# Fitting a nanobody to a ketoacid oxidoreductase domain

A binder at this site had to solve two chemical problems at once: accommodating positively charged arginines, which are costly to bury without a partner, and covering nonpolar side chains spread across helices and loops. The target was a bacterial protein containing a pyruvate/ketoisovalerate oxidoreductase catalytic domain, and the binder was a 120-residue nanobody. Every structure and binding outcome here was computed, not measured.

Target sequence: MGTTNVLFAGVGGQGIILASKILTKCAFVSGYRVKESELHGMAQRGGSVTSHVRFGEEIYSPLIQRGKADFLIALEELEGLRYAYYLKPHGKVILNRKKVKPSFMNPSCAPYPDDVATQLTSMDFDVDTVNAFEIANDLGNPKMENITVMGVLSRYLPFIISVWERVIKESVPAKTIDINLTAFRKGRDCAGGKG

Starting nanobody: QVQLQESGGGSVQAGGSLRLSCVASGSGFGILRSDWYRQAPGKQRELVAGITDNGITDYGDFVKGRFTISRDNAKNTVYLQMDSLKPEDTAVYYCAALILLSSGIVRKYWGHGTQVTVSS

Predicted starting complex, target first:
């Protein structure tokens, strides 16, 4: 059995830490060894955030080496391009269609990129897109973006649905359990989608 | 267009230090990530260090705390402080940057390299 390397990328405030903790717990209760590490940039608001999650039979380091990620979970489109170098050849990208311009970006910089999914596909990555903000907003709570994206990821990992749903129930505020489970299930329905 | 220019290479004795600089020039671009690579004769190019525009760093395994990458975004400059140099660090050191172009395309650019030679 090998190691599965999942890299989360996005900006502060997108719930990356909760998403990576949910994955970590799912791997642990499913009997895998698991390590995680969270990295933040110098700019704390709107700045780049990553979380590394590795699970398998033996894990010696929490950090994914470049070119070794099986999955890139990009909650923000520019961050997907920024971290694509971590992916294995033909690696899987789950791309949330969300654009958040970093507050520290030089004002004379080029405009925010268009066609991120197309650029990632042209690099020979396997890209699923999801508009998780639209899904979460239609459910009445746009903060459910991260859980919606986790629903997409869940179709590609070896954990059974009941484990995912139990861990979600244990990880979110009690008043939000039902809407989070709904967002998760809608995300599962989006797997394999193209935007 | 965008050009990367390295400087600060040279010869030092084992145990010595060098500081490399890489300046990105041009207009209408943003730097998402800057890297240092090295290539010794007959070997494959390997990552030394990388840094994002907001300060997230990573290092090649062989660095083991001896090198430090840093950046000055106002000057479009990235630095590599190399301490405790060993003869096996002898290589051409290349700057690379992940650049967001005005077209919206993200592309990797390379500098021309600077020689570092460490004598025993």
């Amino acid at each position: 059995m090998g190691t599965t390397n999942v890299l989360f990328a996005g900006v502060g405030g997108q719930g990356i830490i909760l998403a990576s903790k949910i994955l970590t717990k799912c791997a642990f209760v499913s009997g895998y060894r698991v390590k995680e590490s969270e990295l933040h940039g110098m700019a704390q608001r709107g700045g780049s955030v990553t979380s590394h999650v590795r699970f398998g039979e033996e894990i010696y380091s929490p950090l994914i080496q470049r070119g070794k990620a099986d999955f890139l979970i990009a909650l923000e489109e520019l961050e997907g391009l920024r971290y694509a170098y971590y992916l294995k050849p033909h690696g899987k990208v789950i791309l949330n269609r969300k654009k958040v311009k970093p507050s520290f970006m030089n004002p004379s910089c080029a405009p925010y990129p268009d066609d991120v999914a197309t650029q990632l596909t042209s690099m020979d990555f396997d890209v699923d897109t999801v508009n998780a903000f639209e899904i979460a907003n239609d459910l009445g709570n746009p903060k459910m973006e991260n859980i919606t994206v986790m629903g997409v990821l869940s179709r590609y990992l070896p954990f059974i649905i009941s484990v995912w749903e139990r861990v979600i129930k244990e990880s979110v505020p009690a008043k939000t359990i039902d809407i989070n489970l709904t967002a998760f299930r809608k995300g599962r329905d989006c797997a394999g989608g193209k935007g | 267009q965008v050009q990367l220019q390295e400087s600060g290479g040279g010869s030092v004795q084992a145990g010595g230090s060098l500081r490399l600089s890489c300046v990105a020039s041009g207009s209408g671009f943003g730097i998402l990530r800057s890297d240092w690579y090295r290539q010794a004769p007959g070997k494959q190019r390997e990552l030394v260090a990388g840094i994002t525009d907001n300060g997230i760093t990573d290092y090649g395994d062989f660095v083991k705390g001896r090198f430090t990458i840093s950046r000055d975004n106002a000057k479009n400059t990235v630095y590599l402080q190399m301490d405790s140099l060993k003869p096996e660090d002898t290589a051409v050191y290349y700057c690379a940057a992940l650049i967001l172009l005005s077209s919206g395309i993200v592309r990797k650019y390379w500098g021309h390299g600077t020689q570092v030679t460490v004598s025993s």

Numbering runs sequentially along each chain, without an antibody scheme; the CDRs are the nanobody's three binding loops. Each round tested one nanobody mutation against the incumbent, the best design so far.

## 1. Phenylalanine 29 to serine

Once serine replaced Phe29 in CDR1, the nanobody became a weaker binder in the prediction. The phenylalanine had only grazed the target's Cys109 and Ala110, and the variant could not be placed reliably. Such light contact did not explain the loss; perhaps the ring supported its own loop.

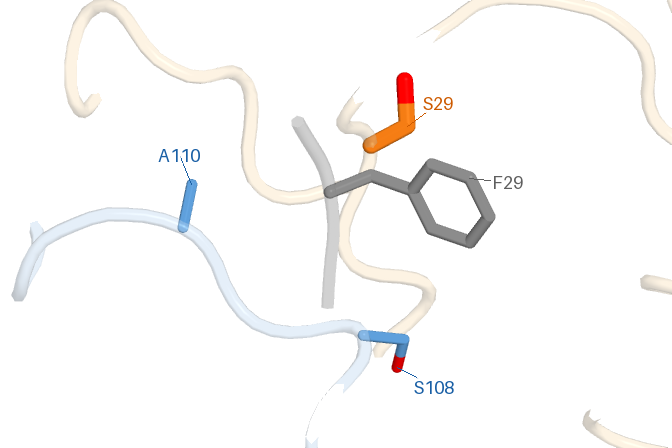
Phenylalanine 29 to serine near target Ser108 and Ala110, with the old side chain gray, the new one orange and target residues blue. Dashes in these pictures mark polar contacts in a single prediction; the description keeps to bonds found in a majority of the models.

## 2. Aspartate 53 to glutamate

Under this CDR2 mutation, predicted affinity moved downward. Asp53 had formed a salt bridge with the target's Arg82 and rested against its Phe104. Glutamate kept the charge but gave no trustworthy model of the complex, suggesting that one extra methylene overshot the space available.

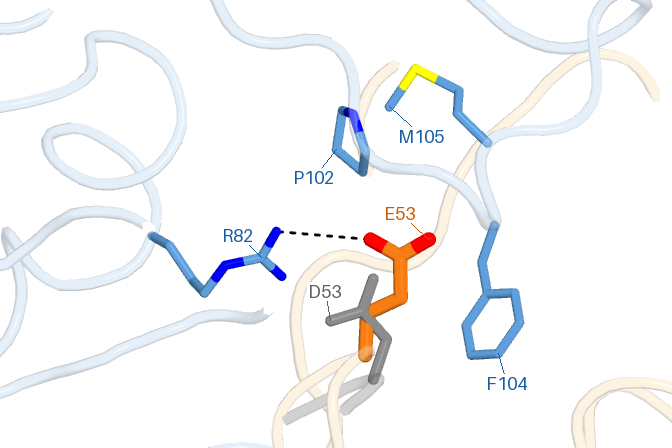
Aspartate 53 to glutamate, with target Arg82, Pro102, Phe104 and Met105.

## 3. Valine 106 to methionine

Predicted binding with methionine at this CDR3 position worsened. Val106 had packed against the target's Leu81 while its backbone hydrogen-bonded to Gln119. The variant's placement was uncertain, but a longer side chain may have disturbed that close approach.

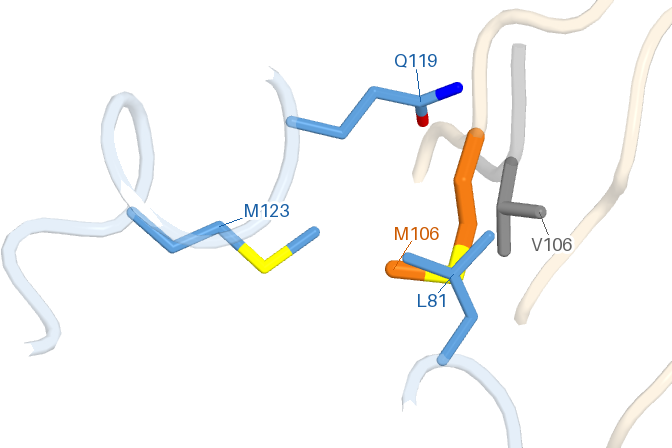
Valine 106 to methionine, with target Leu81, Gln119 and Met123.

## 4. Leucine 100 to serine

With serine in place of CDR3's Leu100, the nanobody was expected to bind more weakly. Leucine had covered the target's Ala110 and Pro113, a nonpolar patch that a small polar residue would probably leave exposed. No dependable binding geometry emerged.

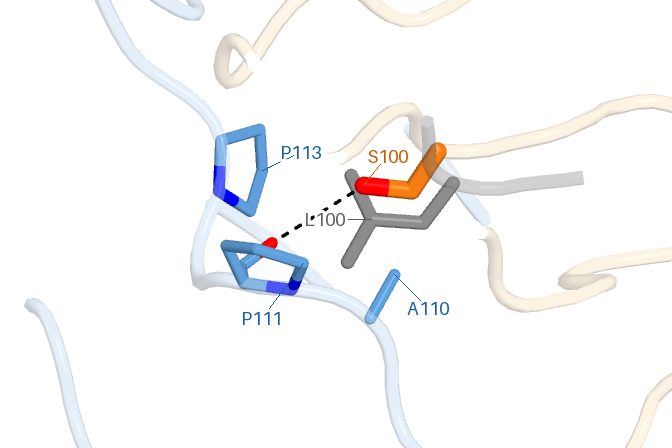
Leucine 100 to serine, with target Ala110, Pro111 and Pro113.

## 5. Glycine 104 to tyrosine

Under this CDR3 mutation, computed affinity fell. The backbone of Gly104 had hydrogen-bonded to the target's Gln119, and the variant lacked a credible pose. Tyrosine may have been too bulky, or unable to adopt a backbone turn open to glycine.

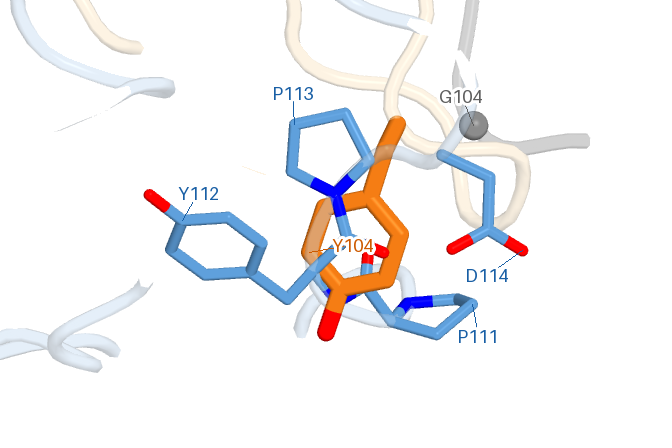
Glycine 104 to tyrosine, laid onto the earlier design's pose, with target Pro111, Tyr112, Pro113 and Asp114.

## 6. Glycine 30 to isoleucine

Predicted binding with isoleucine at this CDR1 position improved greatly. Gly30 had merely brushed the target's Cys109 and Ala110; isoleucine packed against both and reached Met105. The nanobody's neighboring Phe29 also gained a backbone-to-backbone hydrogen bond with target Cys109. Filling a nonpolar gap apparently seated the loop more firmly, and this variant became the incumbent.

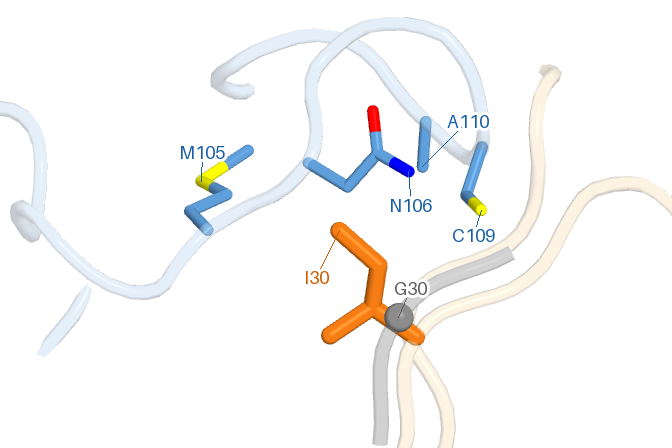
Glycine 30 to isoleucine, with target Met105, Asn106, Cys109 and Ala110.

## 7. Valine 106 to phenylalanine

Once phenylalanine was introduced here in CDR3, the nanobody became a far weaker binder in the model. Valine's contacts with target Leu81 and Gln119 gave way to an unreliable pose. Together with methionine, this suggested a spot with little room for larger side chains, however hydrophobic.

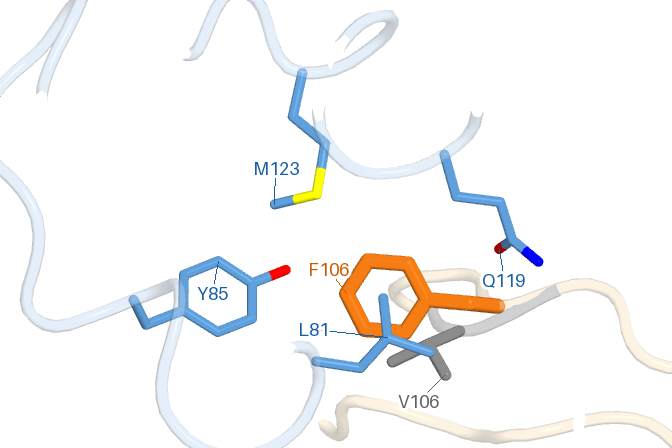
Valine 106 to phenylalanine, with target Leu81, Tyr85, Gln119 and Met123.

## 8. Leucine 98 to histidine

Under this CDR3 mutation, modeled affinity declined. Leu98 had packed against the target's Arg82, whereas histidine only skimmed its Tyr85. A rigid, polar ring seemed a poorer match for this helix face than an aliphatic side chain.

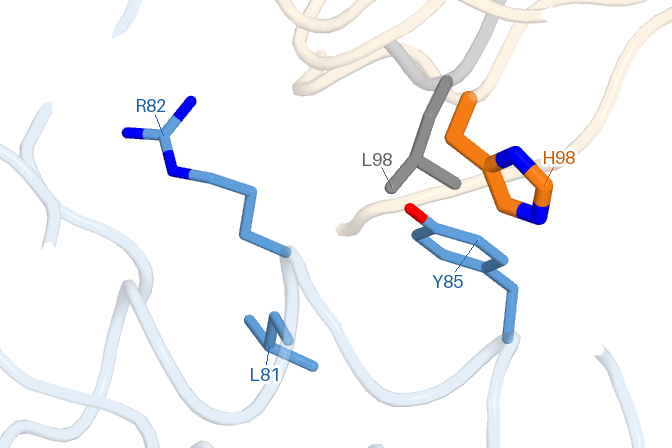
Leucine 98 to histidine, with target Leu81, Arg82 and Tyr85.

## 9. Asparagine 54 to tryptophan

Predicted binding with tryptophan at this CDR2 position improved. Asn54 had made a backbone-to-backbone hydrogen bond with the target's Met42 and packed against its Phe104. Tryptophan kept both and also contacted Ala43, Gly47, Ser48 and Pro102, while the nanobody's Thr52 settled against target Arg82. Greater reach across these target loops plausibly helped, and the variant became the incumbent, carrying Ile30 and Trp54.

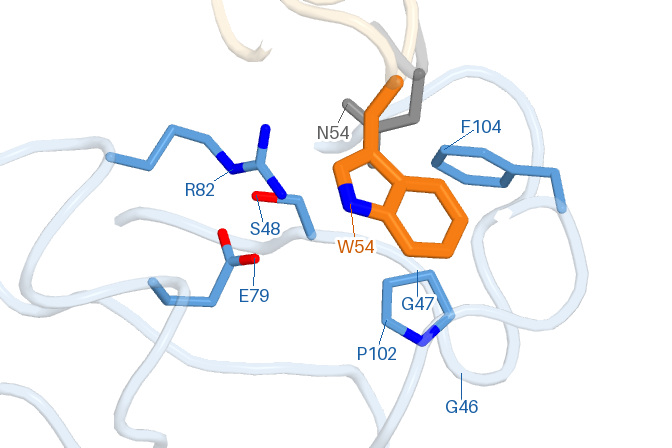
Asparagine 54 to tryptophan, with target Gly47, Ser48, Arg82, Pro102 and Phe104.

## 10. Tryptophan 54 to glutamate

With glutamate at the same position, the nanobody was predicted to bind about as tightly as before. Glutamate lost the target's Ala43 and Pro102 but kept the Met42 hydrogen bond and the packing on Gly47, Ser48 and Phe104. It added a hydrogen bond to the Ser48 backbone, which may have compensated. An aromatic ring thus appeared dispensable, though the incumbent retained Trp54.

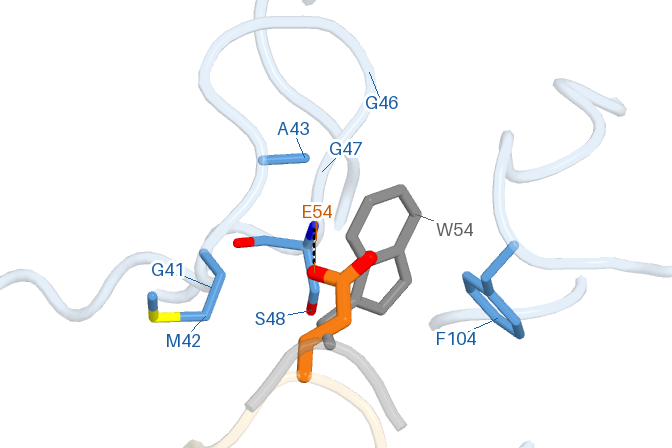
Tryptophan 54 to glutamate, with target Met42, Ala43, Gly47, Ser48 and Phe104.

## 11. Isoleucine 30 to threonine

Under this CDR1 mutation, expected affinity dropped. Threonine lost isoleucine's contact with the target's Met105 and made only glancing contact with Cys109 and Ala110, much as glycine had. Both isoleucine and threonine branch at the beta carbon, so length and nonpolar surface probably mattered more than branching.

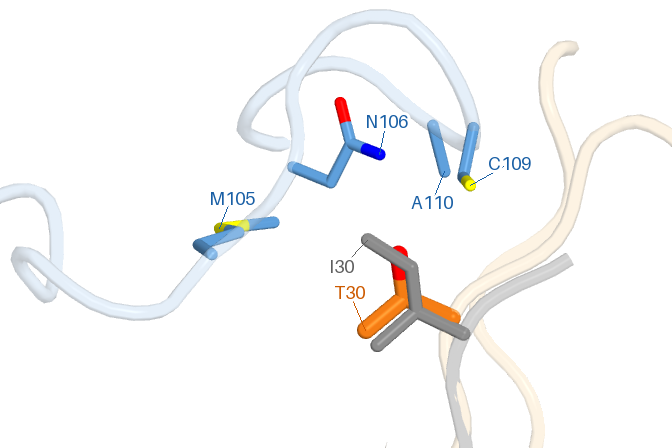
Isoleucine 30 to threonine, with target Met105, Asn106, Cys109 and Ala110.

## 12. Threonine 52 to methionine

Computed binding with methionine at this CDR2 position worsened. Thr52 had packed against the target's Arg82; methionine added Tyr83 and Tyr85, and the nanobody's Trp54 also reached that arginine. However, the nanobody's Ile56 lost contact with target Ser48, and its Asp58 lost a hydrogen bond to target Tyr86. The extra bulk seemed to buy local contacts by displacing the rest of the loop.

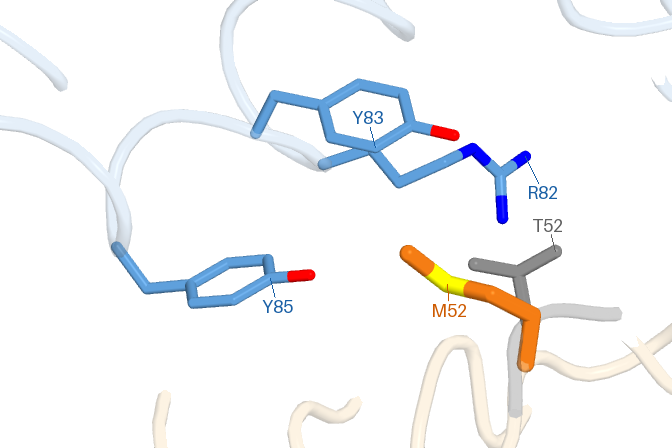
Threonine 52 to methionine, with target Arg82, Tyr83 and Tyr85.

## 13. Leucine 98 to valine

Once valine was introduced here in CDR3, the nanobody became a much tighter binder in the prediction. In the incumbent, leucine had packed against the target's Arg82 and Tyr85; valine kept only Tyr85. The contacts did not explain the gain, though a compact aliphatic residue may have fitted with less strain than leucine or histidine. Val98 joined Ile30 and Trp54 in the new incumbent.

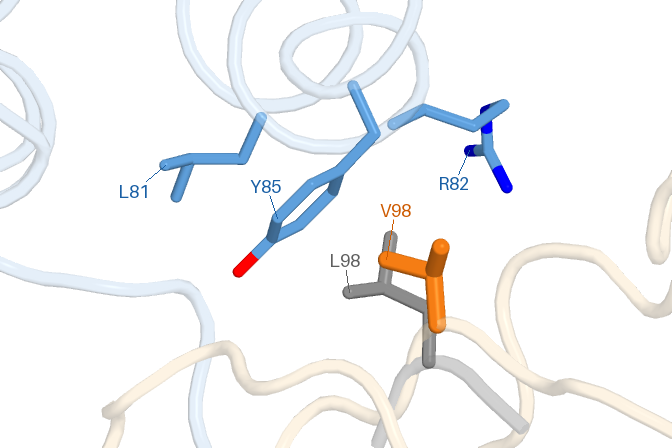
Leucine 98 to valine, with target Leu81, Arg82 and Tyr85.

## 14. Glycine 50 to valine

Under this CDR2 mutation, predicted affinity fell sharply. Gly50 had lain at the very edge of contact with the target's Arg66, and the variant yielded no convincing pose. Valine may have crowded that arginine, which formed salt bridges with the nanobody's Asp35 and Asp58.

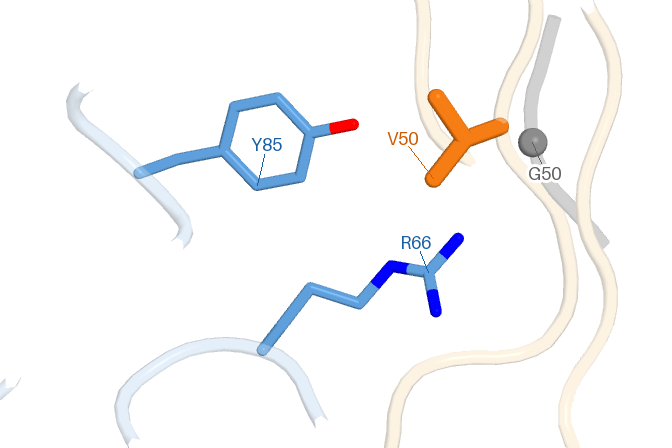
Glycine 50 to valine, with target Arg66 and Tyr85.

## 15. Serine 102 to glycine

Modeled binding with glycine at this CDR3 position held. Both residues made only faint contact with the target's Cys109, Ala110 and Pro111, so the hydroxyl appeared to contribute little. The incumbent kept Ser102.

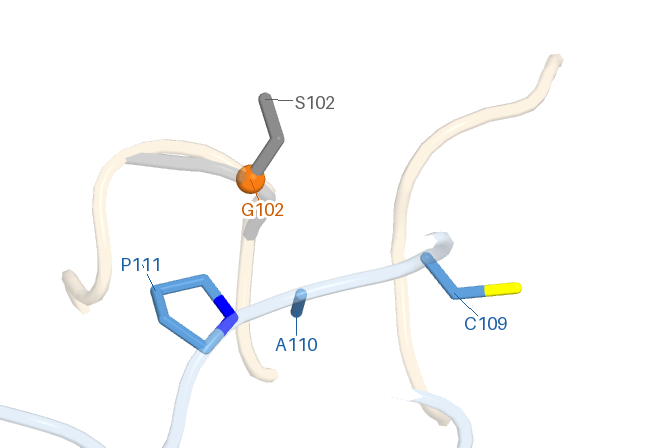
Serine 102 to glycine, with target Cys109, Ala110 and Pro111.

## 16. Aspartate 58 to glutamate

Once glutamate replaced Asp58 in CDR2, the nanobody was predicted to be neither appreciably tighter nor weaker. Glutamate preserved the salt bridge with target Arg66 and the hydrogen bond to Tyr86, adding packing against Leu39 and Tyr86. Unlike position 53, this one seemed to have room for a longer acid. The incumbent kept Asp58.

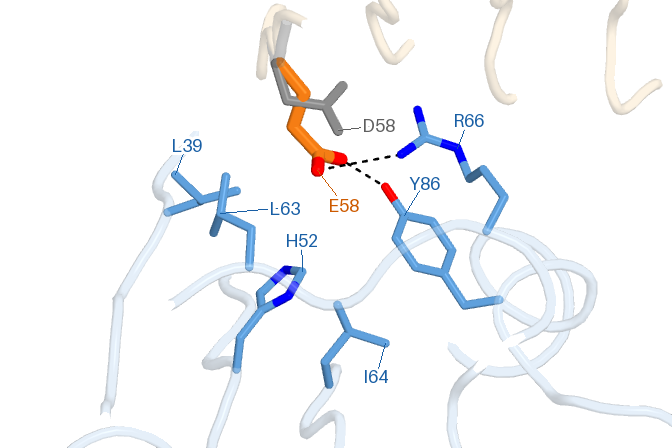
Aspartate 58 to glutamate, with target Leu39, Arg66 and Tyr86.

## The resulting design

The best design combined glycine 30 to isoleucine, asparagine 54 to tryptophan and leucine 98 to valine. It had a confidently modeled interface and was predicted to bind far better than the starting nanobody.

Final nanobody: QVQLQESGGGSVQAGGSLRLSCVASGSGFIILRSDWYRQAPGKQRELVAGITDWGITDYGDFVKGRFTISRDNAKNTVYLQMDSLKPEDTAVYYCAAVILLSSGIVRKYWGHGTQVTVSS

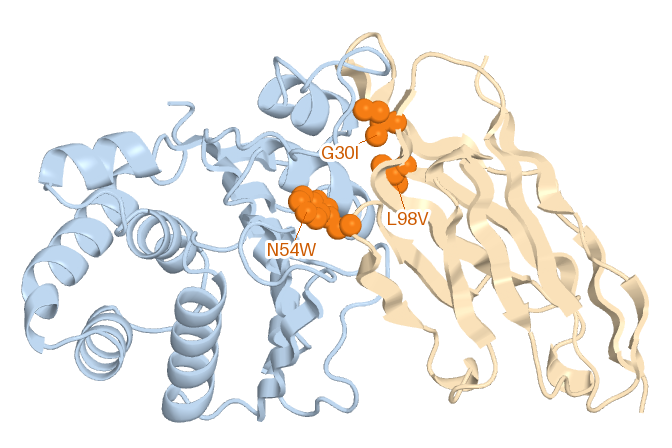
The whole final complex, with the target pale blue, the nanobody pale orange and side chains that differ from the start as orange spheres.

## What this target wants from a binder

The predictions favored acidic partners for the target's arginines: aspartate at binder position 53 for Arg82, and either acid at 58 for Arg66, alongside the binder's untested Asp35.

They favored nonpolar side chains of the proper size at binder positions 30 (isoleucine, on target Met105, Cys109 and Ala110), 100 (leucine, on Ala110 and Pro113), 98 (valine, on Tyr85) and 106 (valine, on Leu81). Binder position 54 did equally well with tryptophan or glutamate, both of which reached target Gly47, Ser48 and Phe104.

The changes to avoid, by these predictions, were added bulk at binder positions 50, 52, 53, 104 and 106, histidine at 98, and small polar replacements at 29, 30 and 100. Extra contacts seemed to help only where there was room to make them without displacing their neighbors.